Designing a minibinder against the flagellar chaperone FliS

The site on FliS, a flagellar secretion chaperone from a Syntrophomonadaceae bacterium, poses a problem of mixed chemistry. Its helices display leucines and aromatic rings among amides, hydroxyls and charges, with loops alongside. A binder has to cover the oily patches without leaving polar groups buried and unpaired.

Target sequence: MNMSARVYDQYRRTAIETVSPGKLLIMLYDGAIKNINTAIAAINNKDFNGAHNDIIKTQDIIVELMSTLNMDYDISKNLYSLYDYMMNRLIEANLNKDTAILEEVGGFLRELRDTWDQVVKQQGNTTSRTSAASLSVKG

Starting binder, 89 residues: QEELSEEELEAILKALSKEMGNAEDQITEAVEEDDTDEDEIEEIVDSFEEAIENAFGGDEELEELLRILIRFVKILLRGQFAMAKARKQ

Folding the sequences together gives this model.
Amino acid sequence: MNMSARVYDQYRRTAIETVSPGKLLIMLYDGAIKNINTAIAAINNKDFNGAHNDIIKTQDIIVELMSTLNMDYDISKNLYSLYDYMMNRLIEANLNKDTAILEEVGGFLRELRDTWDQVVKQQGNTTSRTSAASLSVKG
Amino acid sequence: QEELSEEELEAILKALSKEMGNAEDQITEAVEEDDTDEDEIEEIVDSFEEAIENAFGGDEELEELLRILIRFVKILLRGQFAMAKARKQ
């Protein structure tokens, strides 16, 4: 009951600062990759309604990834363009039930995920604040 | 709070942006000429990496940052190649 407004704000800021932007991105990438893998399996099993749902979930996650970008940086503009490309490829994959396109999108997501994993490991080892995380999310 | 200086970070980001632009121009040129050789994108990516390493390589404080940034940009450049090919076709 008696937490001062200053102490409450301190807790909120500390919680935000302890959730690394890289860890958030890894969670999103892992979710998208899982949905892609499930969609591929669904297509191979001729479960086209299931594949449709998994592809839509993947697109929802990519929209969230796009919303994390600070567009003041040129690198973020390039990443946005790649996300937009993935969205369009997923539309085609869903229309044609094309697993090769799903593998292409999954490939980009895995490479991005693995790169952010290196950022998270670097931050955990050195606590450096000059991480690549600032390229995607304004920190 | 020892960090990479704002001036050093600015220089790195500016060089990355410049070399990304050069690589993007090369990608556009390659795809416009209807070049379907996948080896060309890898040559462009390698030239980008070499340019950044020549500008900043050998600095132990920068090594991990550069490796991570170069890896990000290589993904983005391969994406630009895929985008350009898809729009051409």

All structures and binding effects described here come from computation rather than measurement. Each round alters the template, meaning the best design so far, and is compared with it.

Is the variant carrying E24D and F72W predicted to be a poorer binder than the template? Yes, a poorer one, and both changes are dropped. In the template, E24 on helix 1 hydrogen-bonds to target N78, while F72 on helix 3 rests against target L112, T115 and W116. The variant has no reliable modelled placement. Aspartate may be too short for the hydrogen bond, or tryptophan too bulky for that space, but the two effects cannot be separated.

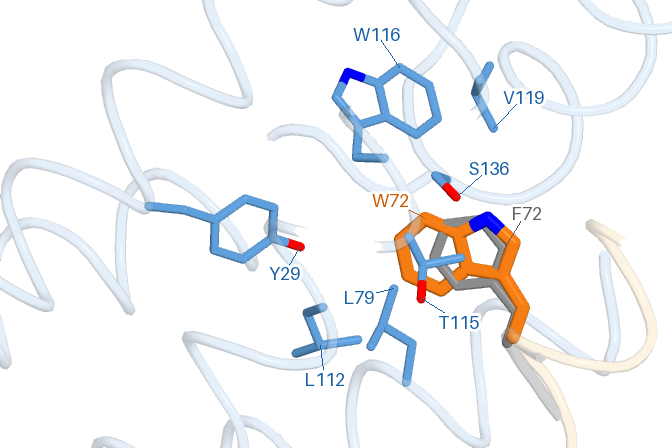
F72W near target L112, T115 and W116, with the old side chain in gray, the new one in orange and target residues in blue. Throughout, dashed lines are the polar contacts of just the one model drawn; the text follows the consensus of the predictions, so the two can differ.

True or false: I68M would boost the binder's predicted affinity. False; it goes down, so isoleucine stays. Binder I68, on helix 3, packs against target Q118 and V119. Methionine keeps these partners and also reaches Q122, so the contacts do not explain the decline. One possibility is that a flexible chain costs more to hold in place than a compact, branched one.

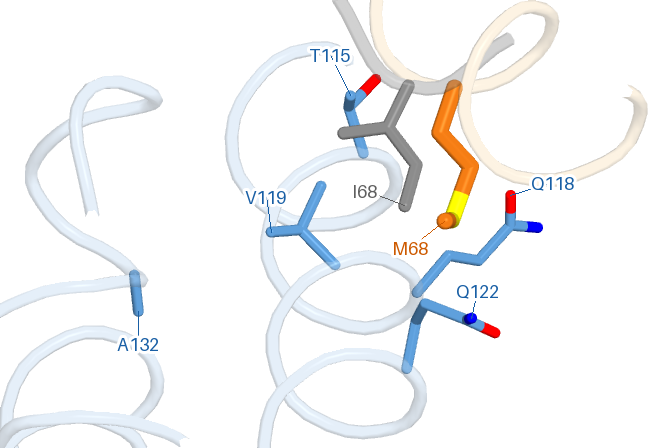
I68M beside target Q118, V119 and Q122.

Does F72N compromise predicted binding? Yes, severely, and it is discarded. The binder ring that lay against target L112, T115 and W116 becomes a small polar amide, and no dependable pose emerges. Asparagine probably leaves this largely nonpolar space underfilled and finds little there to replace its hydrogen bonds to water.

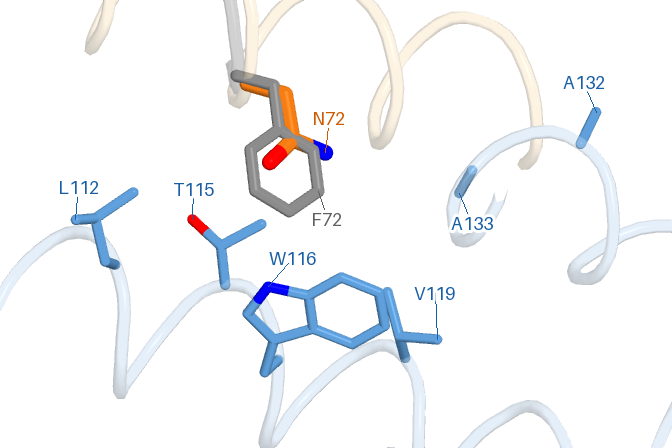
F72N with target L112, T115, W116 and V119.

Should the I75M and Q80M variant be expected to bind more poorly than the template? Yes, far more poorly, and neither change is kept. On helix 3, binder I75 packs against target E111 and L112, whereas binder Q80 only grazes target N78. With both methionines, the binder cannot be placed with confidence. Position 75 is the likelier cause because it is more closely engaged, though this pair cannot prove it.

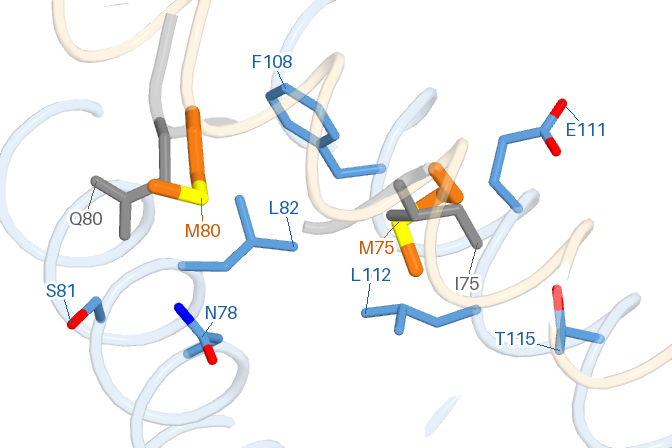
I75M and Q80M with target N78, F108, E111 and L112.

True or false: R67W together with R71Q would raise the modelled affinity. False; it falls, and the template stands. Both arginines lie on the binder's helix 3. R67 hydrogen-bonds to target Q118, and tryptophan merely leans on that residue. R71 forms a salt bridge with target E111, packs against D114 and T115, and hydrogen-bonds to T115, whereas glutamine just brushes T115. The binder also shifts, and its I68 leaves target Q118. Giving up so much polar pairing and packing plausibly accounts for the loss.

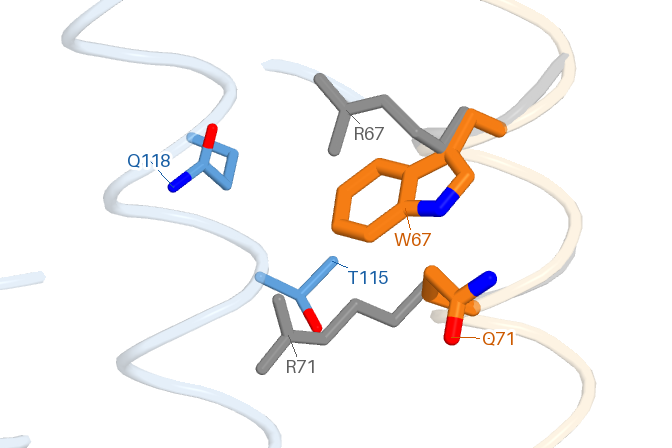
R71Q and R67W near target T115 and Q118, with the old binder laid onto the new pose.

Do E64R and A86P weaken binding in the prediction? Yes, they do, and both are set aside. Binder position 64, on helix 3, packs against target Q122 as either glutamate or arginine. Farther along, A86 lightly touches target Y85, while proline makes no lasting contact. The pose moves, bringing binder I68 against target Q122 but also binder R87 close to target R89. That repulsion, or proline's tendency to disrupt a helix, could be responsible.

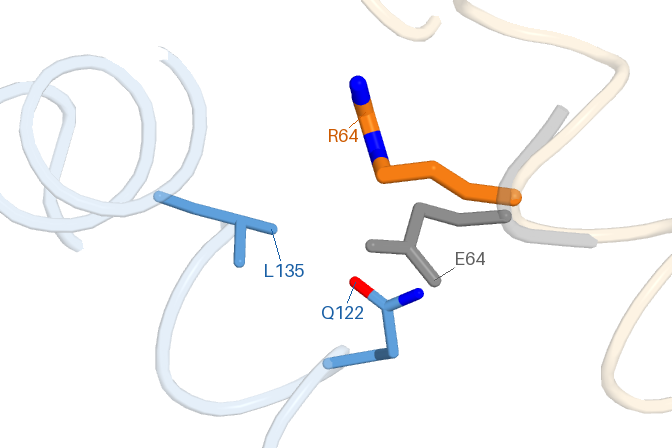
E64R near target Q122 and L135, with the old binder laid onto the new pose.

Is the variant with L69R and I75L a poorer binder by prediction? Yes, by a wide margin, so it goes no further. Binder L69, on helix 3, has no regular partner on the target, and binder I75 lies against target E111 and L112. The variant gives no trustworthy pose. Leucine branches differently from isoleucine and may fit badly, but a charge at 69 could equally disturb the binder's own fold.

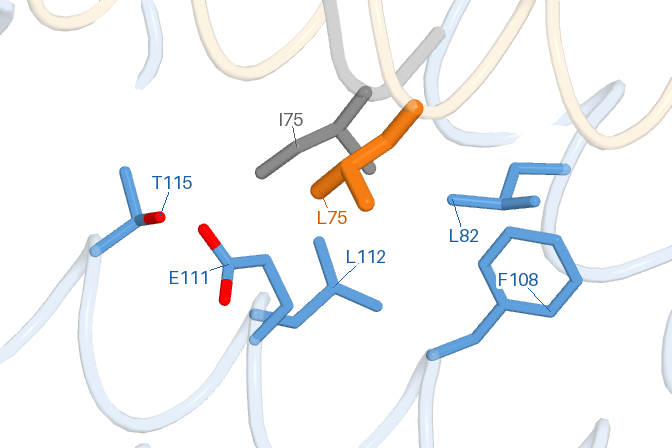
I75L with target F108, E111 and L112.

True or false: L16A would boost the expected affinity. True, the predicted affinity goes up, and this variant becomes the template. Position 16, on the binder's helix 1, makes no steady contact with the target as leucine or as alanine, so contacts offer no explanation. Alanine favors helices, and its small size may let the binder's own helices settle differently.

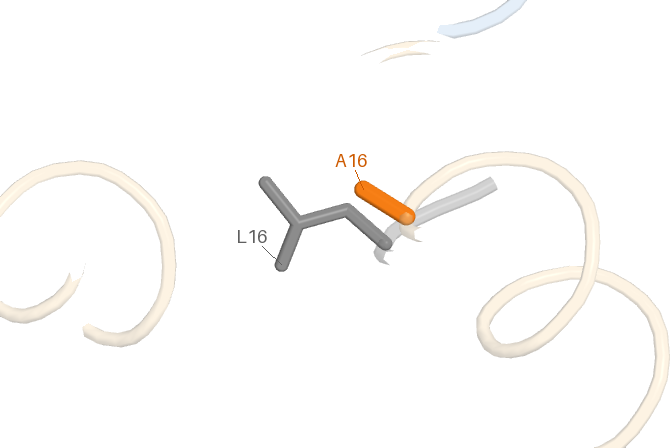
L16A, with no target residue close enough to be drawn.

Does F72A compromise computed binding relative to the new template? Yes, heavily, and it is dropped. Binder F72 now packs against target L112 and T115, and with alanine there the complex has no well-defined arrangement. Since alanine is nonpolar, burying a polar group cannot be the only hazard here. The position appears to need enough hydrophobic volume as well.

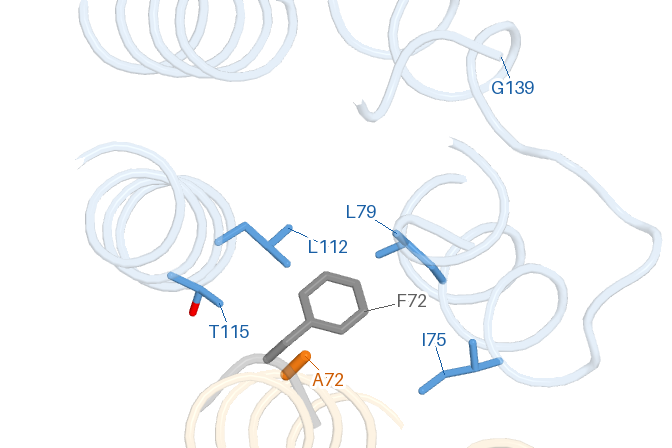
F72A with target I75, L79, L112 and T115.

Is the S17G and R71Y variant predicted to bind more poorly? No, it comes out about equivalent, and the template is retained. On binder helix 1, glycine removes the hydrogen bond from S17 to target D74. In this template, R71 packs against target D114 and T115 and hydrogen-bonds to T115 and Q118; tyrosine preserves the packing without those bonds. Binder L76 also slips off target L82. The result suggests that covering this surface matters more at 71 than carrying a positive charge.

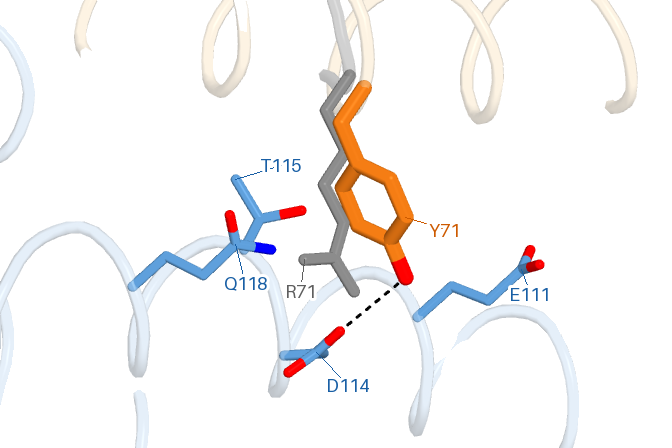
R71Y beside target E111, D114, T115 and Q118.

True or false: I75H would strengthen predicted binding. False; it drops steeply, so isoleucine remains. Binder I75 packs against target E111 and L112, and histidine yields no reliable pose. Because this change comes alone, it shows that the position itself is sensitive. A flat, polar ring is probably a poor substitute for branched hydrocarbon beside a leucine.

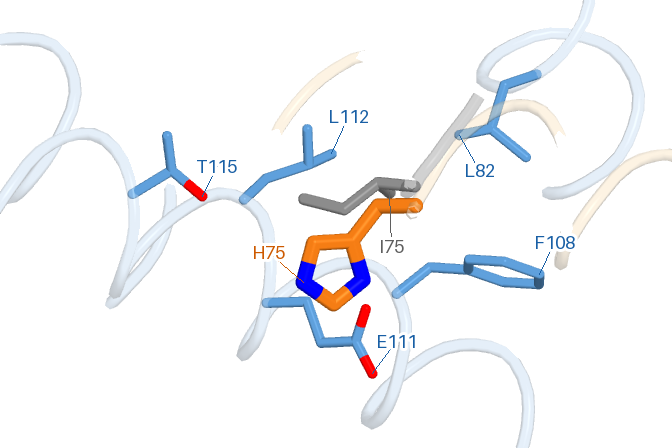
I75H near target F108, E111 and L112, with the variant laid onto the earlier design's pose.

Do L65I and L76N compromise modelled binding? Yes, greatly, and neither is adopted. On helix 3, binder L65 only skims target R129, but binder L76 nestles among target I75, N78, L79 and L82. The variant cannot be positioned with any certainty. Putting an amide into that mostly oily cluster is the more plausible cause, although the change at 65 may contribute.

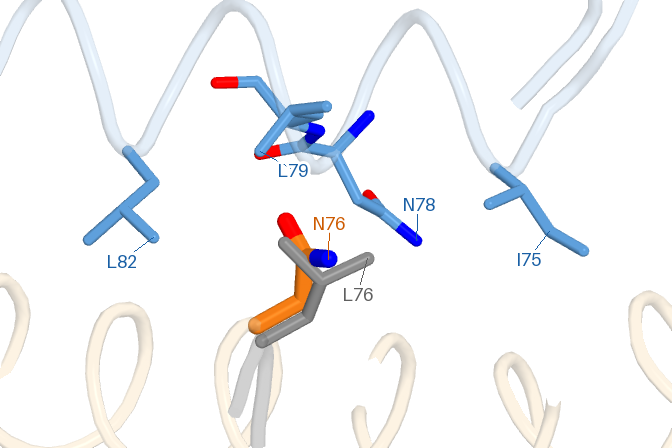
L76N among target I75, N78, L79 and L82.

Is the R78Q variant expected to be a poorer binder? No, a roughly equivalent one, and it is not carried forward. Binder position 78, on helix 3, makes only glancing contact with target F108 as either residue. Elsewhere, binder L76 loses touch with target L82. The charge at this marginal position seems to contribute little.

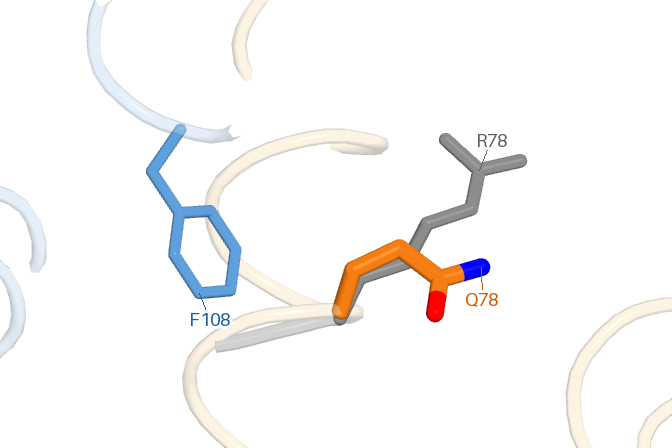
R78Q beside target F108.

True or false: E3Q with R67A would boost the computed affinity. False; it stays about level, and the template is unchanged. E3, in the binder's opening loop, brushes target R129, and R67 hydrogen-bonds to target Q118. Neither replacement keeps a steady contact. The bond from 67 therefore looks dispensable, which hints that the earlier R67W and R71Q decline came from position 71 or from tryptophan's bulk.

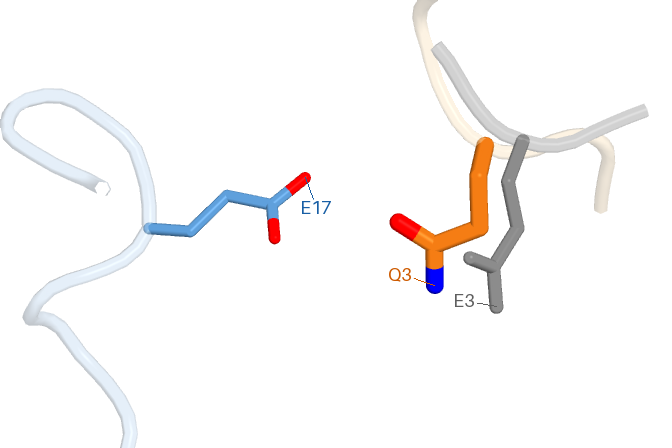
E3Q near target E17, with the old binder laid onto the new pose.

Do L9E and R71D compromise predicted binding? Yes, and both are dropped. Binder L9, on helix 1, packs against target S131, which glutamate hardly reaches. Aspartate at 71 gives up arginine's packing on target D114 and T115 and its hydrogen bonds to T115 and Q118, leaving a faint touch on T115. It also puts a negative charge near target E111 and D114. Either change could be costly, but the result fits a need for a large side chain at 71.

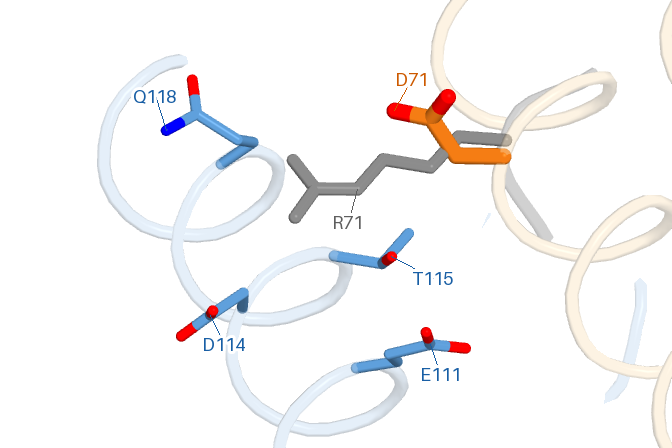
R71D with target E111, D114, T115 and Q118.

Is the F72L and A86H variant a poorer binder in the prediction? No, it is predicted to be better, and both changes enter the template. Where binder F72 lay against target L112 and T115, leucine packs against target I75 and W116. Near the end of helix 3, binder A86 only grazed target Y85, while histidine rests on both Y85 and R89. Leucine presumably retains the oily bulk that alanine and asparagine lack, and histidine adds a ring that can lie against aromatic and guanidinium groups. Neither can be credited alone.

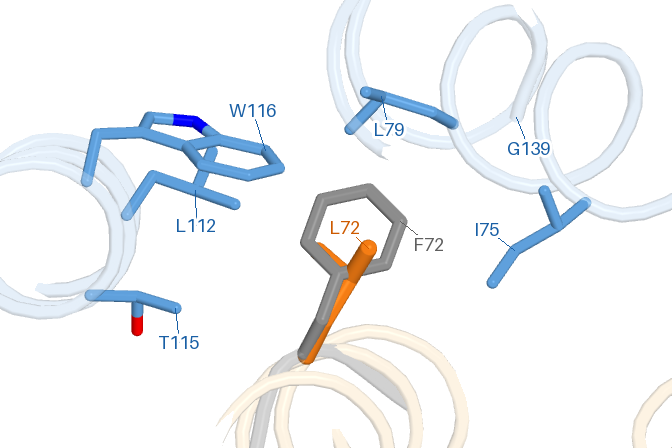
F72L among target I75, L112, T115 and W116.

True or false: L65N would boost the predicted affinity. True, it rises, and asparagine joins the template. In the preceding design, binder L65 packs against target L135. Asparagine instead hydrogen-bonds to the backbone of target T130 and A132 and packs against S131. The pose shifts, so that binder L9 meets target T130 and A132, and binder E10 meets target Y73. Binder S17 and E24 lose their hydrogen bonds to target D74 and N78, and binder L72 leaves target W116. The amide probably helps by pairing with exposed backbone where a target loop meets a helix, which leucine cannot do.

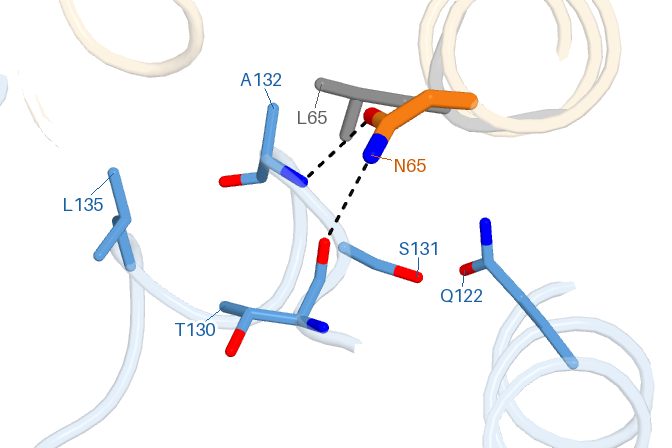
L65N beside target T130, S131, A132 and L135.

Does L13G compromise the expected binding? Yes, by a large amount, so leucine stays. Binder L13, on helix 1, sits among target Y73, I75, A132 and L135. Glycine only brushes target V137 and K138, and the binder moves: its L9 parts from target T130 and A132, and its E10 loses a hydrogen bond to target Y73. Removing the side chain likely empties a hydrophobic cluster, and glycine may loosen the helix too.

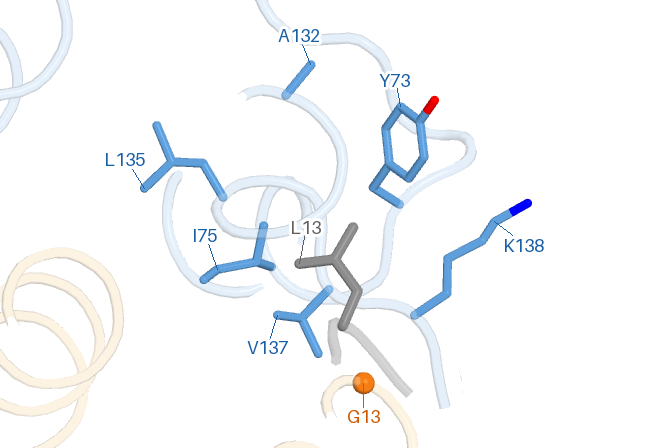
L13G with target Y73, I75, A132 and L135.

Is the E24F and D35E variant predicted to be a poorer binder? No, about equivalent, and the template stands. Binder E24 now scarcely reaches target N78, while phenylalanine packs against it. Binder position 35, in a loop, has no steady target contact either way. Binder L9 and I12 gain packing on target R129 and A132, respectively, yet these additions bring no clear predicted benefit, and the contacts do not show why.

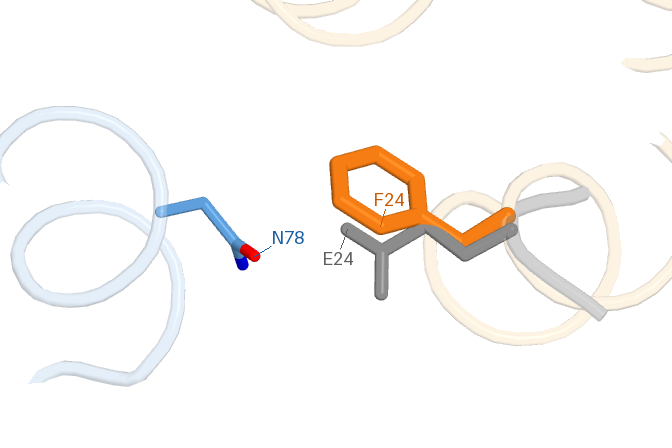
E24F beside target N78.

The best design overall carries L16A, L65N, F72L and A86H. It is predicted to bind far better than the starting design, and its interface is modelled with confidence.

Final sequence: QEELSEEELEAILKAASKEMGNAEDQITEAVEEDDTDEDEIEEIVDSFEEAIENAFGGDEELEENLRILIRLVKILLRGQFAMAKHRKQ

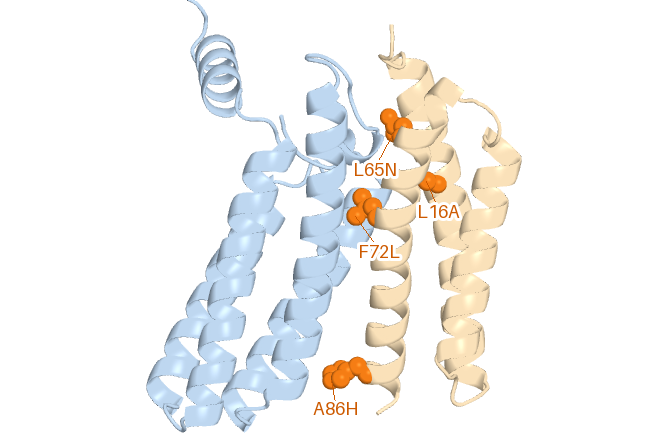
The whole final complex, with the target in pale blue, the binder in pale orange and side chains that differ from the start as orange spheres.

For this target, the predictions favor a hydrophobic anchor from each of two binder helices. On helix 1, L13 fills the cluster around target Y73, I75, A132 and L135. On helix 3, position 72 suits a substantial nonpolar side chain, leucine or phenylalanine, with isoleucine at 75 against target E111 and L112, and leucine at 76 against target I75, L79 and L82. Isoleucine is preferred to methionine at binder 68, beside target V119. Binder M83 covers target S81, L82 and Y85, though no round tests it.

Around these anchors, the predictions favor asparagine at binder 65 to pair with the backbone of target T130 and A132, and a large residue such as arginine or tyrosine at 71 to cover target T115. Histidine at binder 86, against target Y85 and R89, is supported together with L72, and alanine is preferred to leucine at 16. Binder positions 3, 17, 24, 35, 67 and 78 appear more forgiving.

The predictions count most clearly against glycine at binder 13, alanine or asparagine at 72, and histidine at 75. Paired changes also advise caution with other replacements at 75, an amide at 76, tryptophan at 72, glutamine or aspartate at 71, and proline at 86. Extra contacts alone do not guarantee better predicted binding.